# Fitting a Nanobody to an Acidic, Loop-Rich Site

How does a binder grip a surface where carboxylates lie beside aromatic rings? Covering the rings is usually favorable, but charged groups give up their water reluctantly. This site on a DUF551 domain-containing protein, built mostly from loops, poses that problem to a 123-residue nanobody. All structures and binding outcomes here are computed, with no experiment behind them.

Target sequence: MINRIKLEHILEYARQQRHIGQHCKIPPGDMVEIMEIAMRKAGNSPVTPDGWISCSERMPEKYDFDIWVFSPSRGVLDGLQWDGSMFTDDEYQFVIHDATHWMRKVYPAAPQQDGE

Starting nanobody: QLQLVESGGGLVQAGGSLRLSCTASGFAHRMGWFRQGPGKEREFVASIIVEIGTTYYADSVKGRFTISRDNAKNTLYLQMNSLKSEDTAVYYCAAEVKTPTTGGSTTKTTTYWGKGTRVTVSS

Folding the sequences together gives this model.
Amino acid sequence: MINRIKLEHILEYARQQRHIGQHCKIPPGDMVEIMEIAMRKAGNSPVTPDGWISCSERMPEKYDFDIWVFSPSRGVLDGLQWDGSMFTDDEYQFVIHDATHWMRKVYPAAPQQDGE
Amino acid sequence: QLQLVESGGGLVQAGGSLRLSCTASGFAHRMGWFRQGPGKEREFVASIIVEIGTTYYADSVKGRFTISRDNAKNTLYLQMNSLKSEDTAVYYCAAEVKTPTTGGSTTKTTTYWGKGTRVTVSS
Repeated sequence: MINRIKLEHILEYARQQRHIGQHCKIPPGDMVEIMEIAMRKAGNSPVTPDGWISCSERMPEKYDFDIWVFSPSRGVLDGLQWDGSMFTDDEYQFVIHDATHWMRKVYPAAPQQDGE
Repeated sequence: QLQLVESGGGLVQAGGSLRLSCTASGFAHRMGWFRQGPGKEREFVASIIVEIGTTYYADSVKGRFTISRDNAKNTLYLQMNSLKSEDTAVYYCAAEVKTPTTGGSTTKTTTYWGKGTRVTVSS
């Protein structure tokens, strides 16, 4: 998976090449990965290929309970929400202090989807 | 398996109101509404803790939408006022059931979903 640092370097390079009117030399594997990320964003879900979002990058919408939360000490947890300061259950009886990642739950498409 | 049946969706003009209903076939600890607009991911709208009545709202609907529940009918409501075109979506009822576990966590949570009801807000 292409990481943020590598994406920033590619963007910086592409901007420079555009400024001087030159073509970009980007490895085909990196180009495909970039285009797959762009297609996912255009397709309405900002889910990364592995699905996990680092809490250091961004937090989930407050009170959204349709998320997985990863805790290094406890593993993958559900039933939690971000309240703006902490991950907790809806009654504040189970607080997680070591969450590092979260993801929106992704469900399989219905087997009989019309028009999609 | 817990079943959830939504109703009350339809076409409404901007500034209008609409009331959604969701009837559950059994007990749930938490119930809520999510929505999915055209070209968007499913997003949280509102929730209620069934036993104590505490409610939570997404910032985008706070002050315009009201979640409530009729415990005798086991029915969840979403009153939507001051509707905007941005509220156009399929609205899904969600219900959370907690079950005890013998593992490392205190409970297991299972979320059940309805099929959704479509709301279209015309300008």

Numbering is sequential along each chain and follows no antibody scheme. Each trial makes one replacement in the running best, initially the starting nanobody.

## The first and third binding loops and their supports

Problem: Binder Gly32 lies just past the first binding loop, CDR1. Does the Gly32 to Leu variant retain less affinity than the running best?

Solution: Yes, it is predicted to retain less. Glycine only grazes target Phe65, and with leucine the binder cannot be placed reliably. There may be too little room for a large side chain beside that ring.

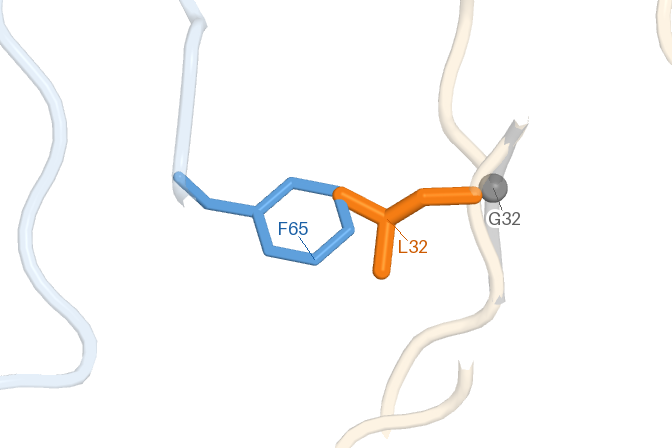
Gly32 to Leu is overlaid on the earlier pose, with the old residue gray, the new one orange and target Phe65 blue. These views use one predicted model apiece and draw its polar contacts as dashes; a bond that most other predictions lack is treated as absent in the text.

Problem: Would Lys98 to Gln, in the binder's long CDR3 loop, likely compromise its hold?

Solution: Yes, the predicted hold weakens. Lysine forms a salt bridge with target Asp90, while the glutamine variant has no dependable binding pose. A neutral amide can donate hydrogen bonds, but presumably cannot stand in for the charge.

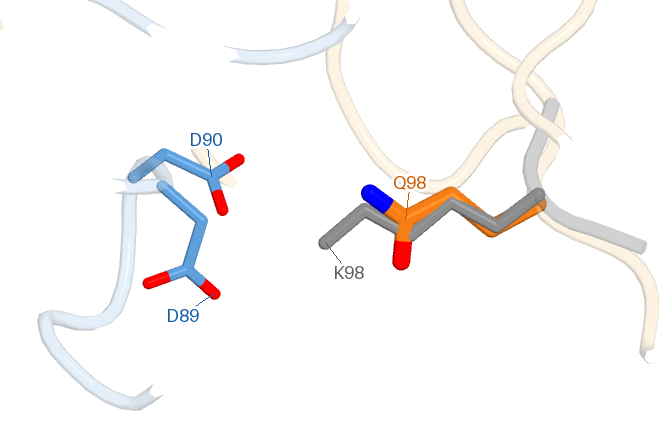
Lys98 to Gln is overlaid on the earlier pose near target Asp89 and Asp90.

Problem: Is Lys98 to Tyr, at the same binder position, predicted to improve on the running best?

Solution: No, it is a step backward. Tyrosine cannot form the salt bridge to target Asp90, and the binder's placement is again uncertain. Both replacements remove the positive charge, which suggests a shared cause.

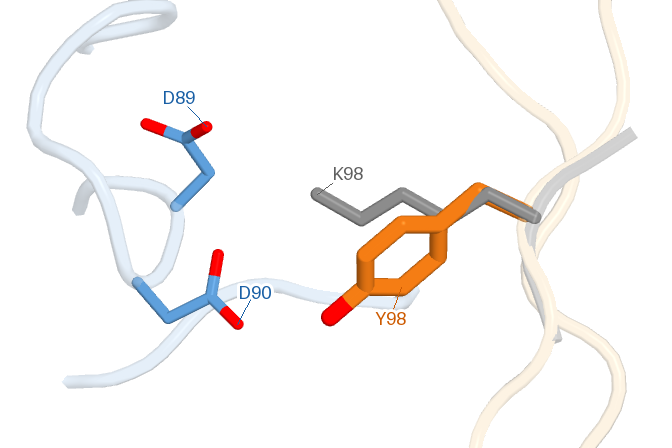
Lys98 to Tyr is set on the earlier pose beside target Asp89 and Asp90.

Problem: What is the binding outcome of Ala94 to Phe, at the base of the binder's CDR3?

Solution: A predicted reduction. Alanine's methyl group rests against target Phe65, and no convincing complex emerges with phenylalanine. Aromatic rings can stack, but this one probably lacks the space.

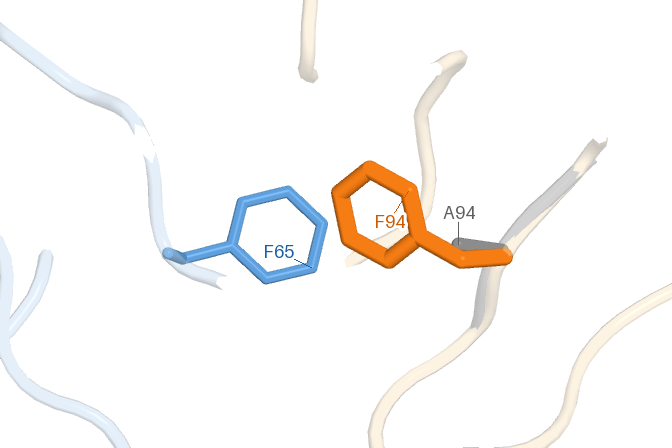
Ala94 to Phe is superimposed on the earlier pose next to target Phe65.

Problem: True or false: Thr109 to Glu, late in the binder's CDR3, changes binding very little.

Solution: False; predicted binding deteriorates. Threonine lies against target Gly79, whereas the glutamate variant has no reliable pose. A long, charged side chain may fit poorly so near the target's backbone.

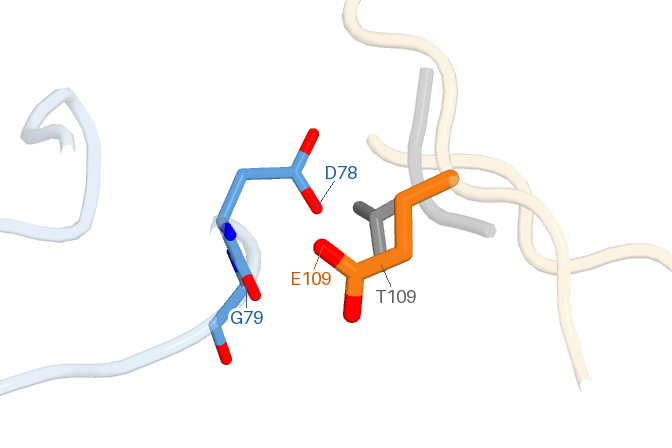
Thr109 to Glu is overlaid on the earlier pose by target Asp78 and Gly79.

Problem: How would you rate binder Thr109 to Asp, a shorter acid?

Solution: Harmful, according to the prediction. Threonine's contact with target Gly79 gives way to an uncertain placement. Length alone is therefore an unlikely explanation, and either acid may be repelled by target Asp78.

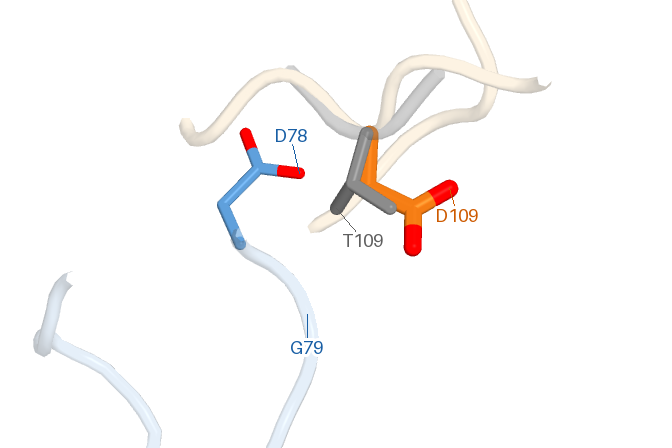
Thr109 to Asp is set on the earlier pose by target Asp78 and Gly79.

Problem: Does the binder retain less affinity with Arg30 to Tyr, in CDR1?

Solution: Yes, its computed affinity falls. On the target, arginine presses against Phe65 and Asp90, hydrogen-bonds to Gln81 and forms a salt bridge with Asp90. The tyrosine variant yields no trustworthy pose, perhaps because a neutral ring cannot do all these jobs.

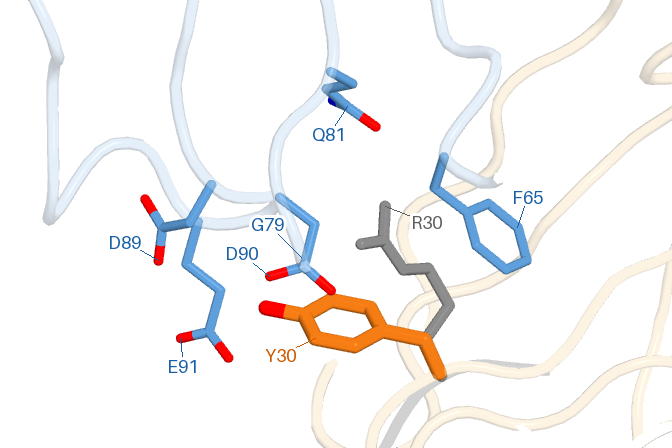
Arg30 to Tyr is overlaid on the earlier pose among target residues including Phe65, Gln81 and Asp90.

Problem: Would Thr107 to Tyr, in the binder's CDR3, likely compromise its hold?

Solution: Unlikely; the hold is predicted to tighten greatly. Threonine has no lasting contact, but tyrosine hydrogen-bonds to target Gln93 and lies against target Phe94. Its greater reach probably helps, as may changes nearby: binder Ser105 now bonds to target Arg74, and binder Thr109 meets target Asp78 with a backbone hydrogen bond. Binder Ala94 loses touch with target Phe65. This variant becomes the running best.

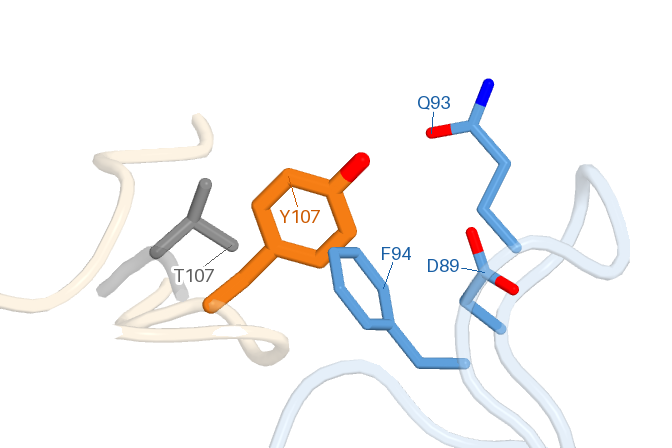
Thr107 to Tyr is shown with target Asp89, Gln93 and Phe94.

Problem: With Tyr107 now in the binder, is Thr109 to Asn predicted to be an improvement?

Solution: No, it is a step backward. Threonine nestles against target Asp78 and hydrogen-bonds to it, while asparagine merely brushes target Asp78, Gly79 and Lys105. Binder Ser105 also loses target Arg74, and binder Tyr107 loses target Phe94. Since a neutral replacement suffers as well as the acids, threonine's shape and hydroxyl seem to matter.

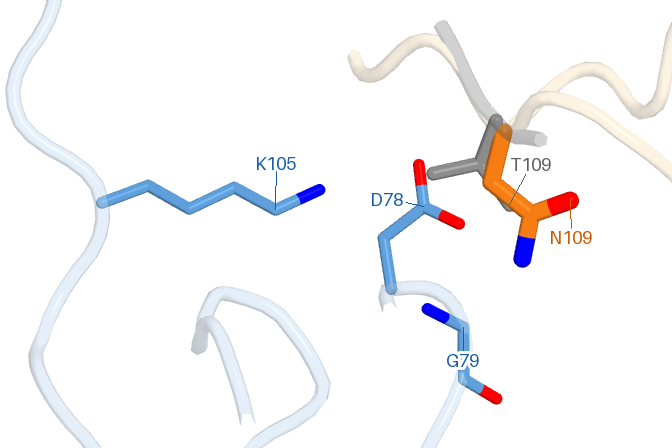
Thr109 to Asn is shown with target Asp78, Gly79 and Lys105.

## Around the target's Asp90 and Glu91

Problem: What is the binding outcome of Ser47 to Arg, where the binder's CDR2 begins?

Solution: A large predicted reduction. Serine touches target Phe65. Arginine keeps that contact, touches target Tyr63, hydrogen-bonds to Gln81 and pairs with Asp90, which looks attractive locally. Elsewhere, however, binder Glu41, Ile52 and Tyr56 lose interactions with target Arg104, Glu91 and Asp90, respectively. Like charges also converge: binder Arg42 with target Arg104, and binder Asp59 with target Glu61. Accommodating arginine appears to disturb the wider interface.

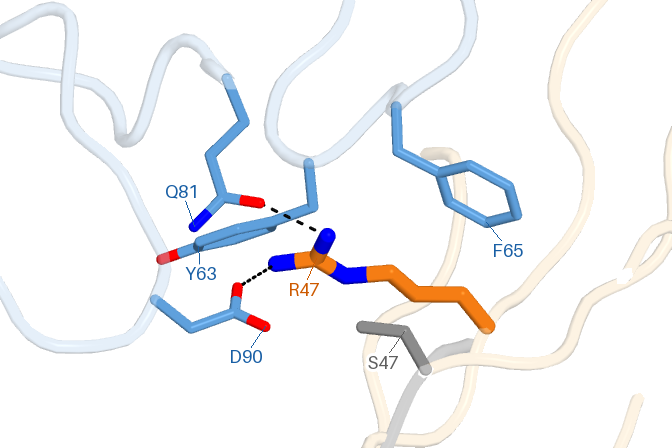
Ser47 to Arg is shown with target Tyr63, Phe65, Gln81 and Asp90.

Problem: True or false: compared with the running best, binder Arg30 to His changes binding very little.

Solution: False; modelled binding deteriorates sharply. Arginine links target Phe65, Gln81 and Asp90, and with histidine no credible pose is found. Shorter and mostly uncharged at neutral pH, histidine probably supplies neither the reach nor the charge.

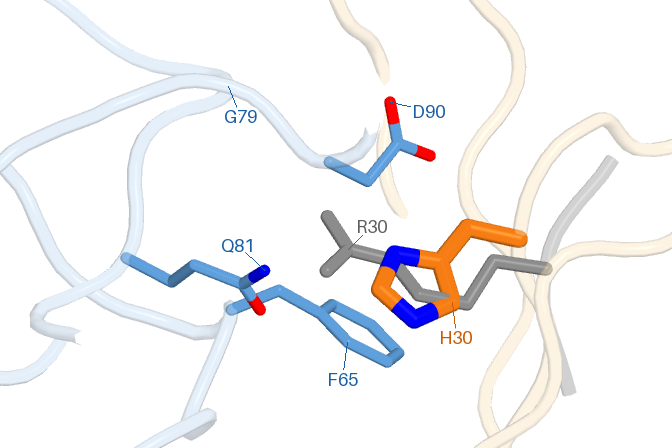
Arg30 to His is shown with target Phe65, Gly79, Gln81 and Asp90.

Problem: How would you rate Tyr56 to Asn, at the far end of the binder's CDR2?

Solution: It is expected to be harmful. Tyrosine leans on target Tyr63 and hydrogen-bonds to the backbone of target Asp90, while asparagine keeps only the Tyr63 contact. Among other shifts, binder Arg30 loses its salt bridge. Asparagine is apparently too short to span both partners.

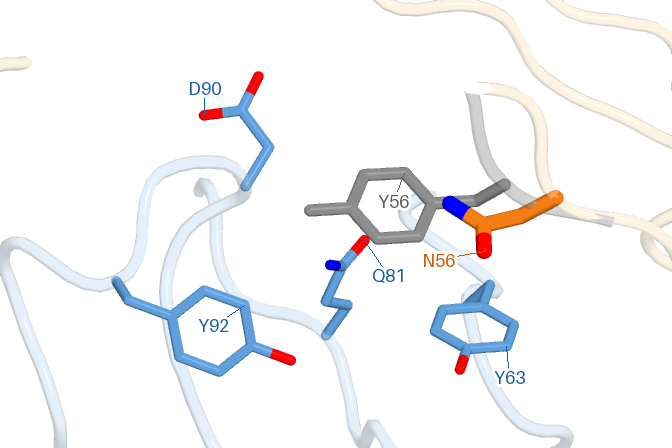
Tyr56 to Asn is shown with target Tyr63, Gln81, Asp90 and Tyr92.

Problem: Does the variant with Ile52 to Thr, in the binder's CDR2, retain less affinity?

Solution: Yes, it is predicted to retain less. Isoleucine sits against target Glu91, which threonine hardly reaches. Binder Phe44 gains a backbone hydrogen bond to target Glu61, but binder Ser105 loses its bond to target Arg74, and binder Arg42 nears the like-charged target Arg104. Isoleucine may better cover the glutamate's nonpolar stem.

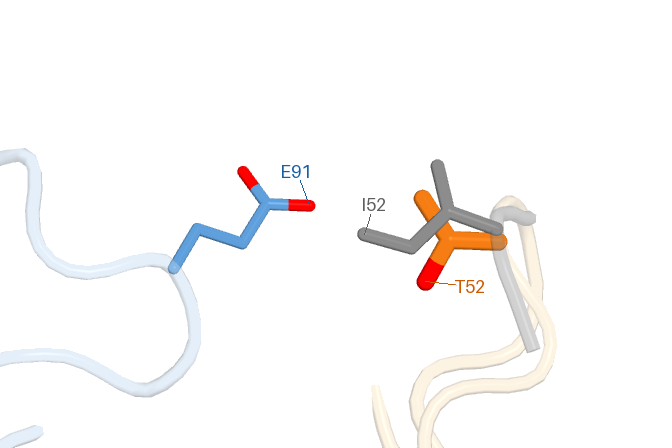
Ile52 to Thr is shown beside target Glu91.

## The patch around the target's Phe94

Problem: Would Thr106 to Pro, in the binder's CDR3, likely compromise its hold?

Solution: Unlikely; the modelled hold tightens. Threonine only skims target Arg74, Leu77 and Phe94, whereas proline settles against Phe94. Binder Gly104 gains a backbone hydrogen bond to target Arg74 as binder Ser105 loses its own bond, and binder Arg30 bonds to the backbone of target Gly79. Binder Tyr107 gives up Phe94, and binder Glu41 loses its salt bridge. Proline's ring may both suit the aromatic surface and stiffen the loop. The replacement is carried forward.

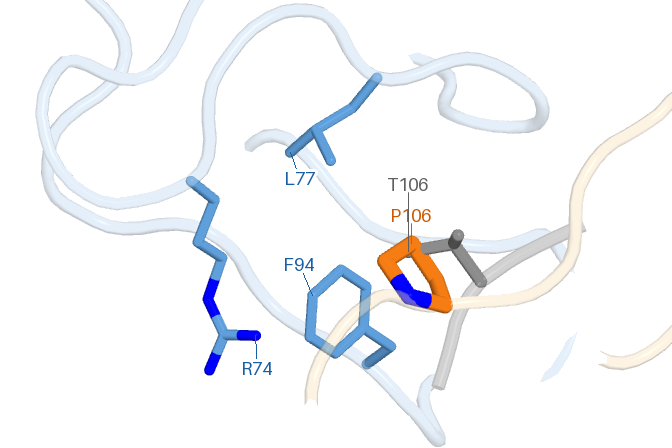
Thr106 to Pro is shown with target Arg74, Leu77 and Phe94.

## CDR1 and CDR2 against the acidic loop

Problem: Is binder Arg30 to Leu predicted to improve on the running best?

Solution: No, it is a large step backward. Arginine now engages target Phe65, Gly79, Gln81 and Asp90, and the leucine variant cannot be positioned with confidence. Leucine offers no charge or side-chain hydrogen bonds, so nonpolar contact alone seems insufficient.

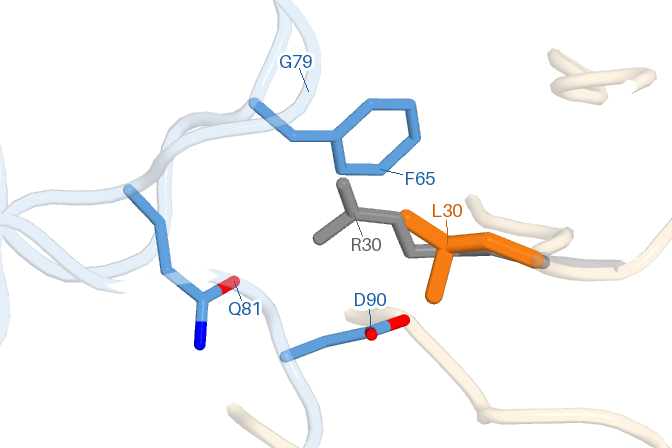
Arg30 to Leu is overlaid on the earlier pose with target Phe65, Gly79, Gln81 and Asp90.

Problem: What is the binding outcome of binder Ile52 to Met?

Solution: A computed reduction. Both side chains lie against target Glu91, so the local contacts do not explain it. Farther away, binder Thr109 loses a hydrogen bond to target Lys105. Taken with the threonine result, this hints at a preference for isoleucine's particular shape.

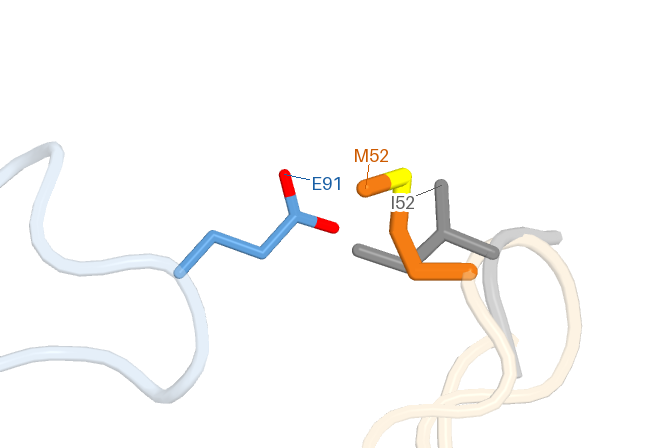
Ile52 to Met is shown beside target Glu91.

Problem: True or false: Ile49 to Asn, in the binder's CDR2, changes binding very little.

Solution: False; predicted binding improves. Isoleucine simply rests on target Asp90, while asparagine touches and hydrogen-bonds to both Asp90 and Glu91. Binder Glu96 also no longer holds its negative charge close to target Asp90. The amide plausibly compensates these acids for lost water, as a hydrocarbon cannot. The replacement is kept.

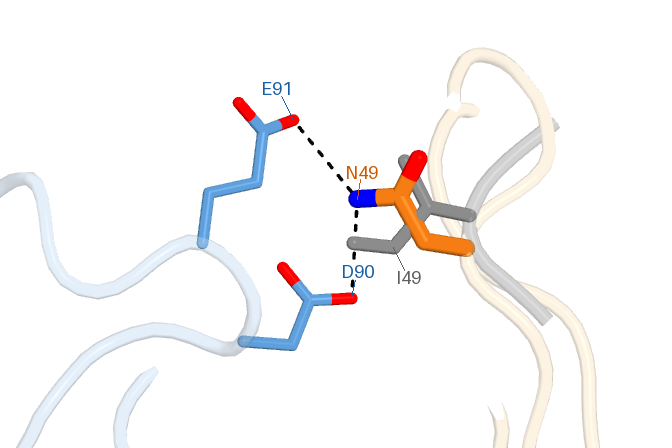
Ile49 to Asn is shown with target Asp90 and Glu91.

## The whole interface

The best design of the series combines Thr107 to Tyr, Thr106 to Pro and Ile49 to Asn. It is predicted to bind far better than the starting nanobody, with a confidently modelled interface.

Final sequence: QLQLVESGGGLVQAGGSLRLSCTASGFAHRMGWFRQGPGKEREFVASINVEIGTTYYADSVKGRFTISRDNAKNTLYLQMNSLKSEDTAVYYCAAEVKTPTTGGSPYKTTTYWGKGTRVTVSS

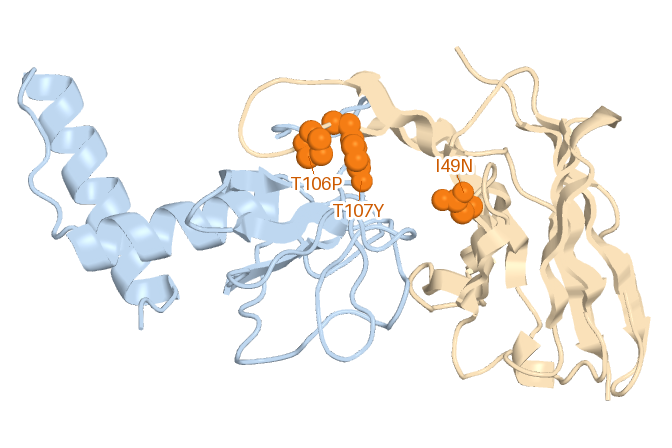
The final complex shows the target in pale blue and the binder in pale orange, with the changed side chains as orange spheres.

The predictions favor well-placed positive charges and hydrogen-bond donors around target Asp90 and Glu91: binder Arg30, Lys98, Asn49 and Tyr56, with nonpolar Ile52 alongside. Near target Phe65, they favor small residues at binder positions 32, 47 and 94. The binder's aromatic Phe34, Phe44 and Trp113, not varied here, together cover the target from Tyr63 to Asp66.

Along CDR3, they favor proline at binder position 106 against target Phe94, tyrosine at 107 and threonine at 109 beside target Asp78. Binder Tyr107 brings a large predicted gain but has no steady contact in the final model, so its role there is uncertain.

They argue against replacing binder Arg30 or Lys98 with neutral residues, putting acids at 109, shortening Tyr56, or adding bulk beside target Phe65, even when that bulk brings a new salt bridge.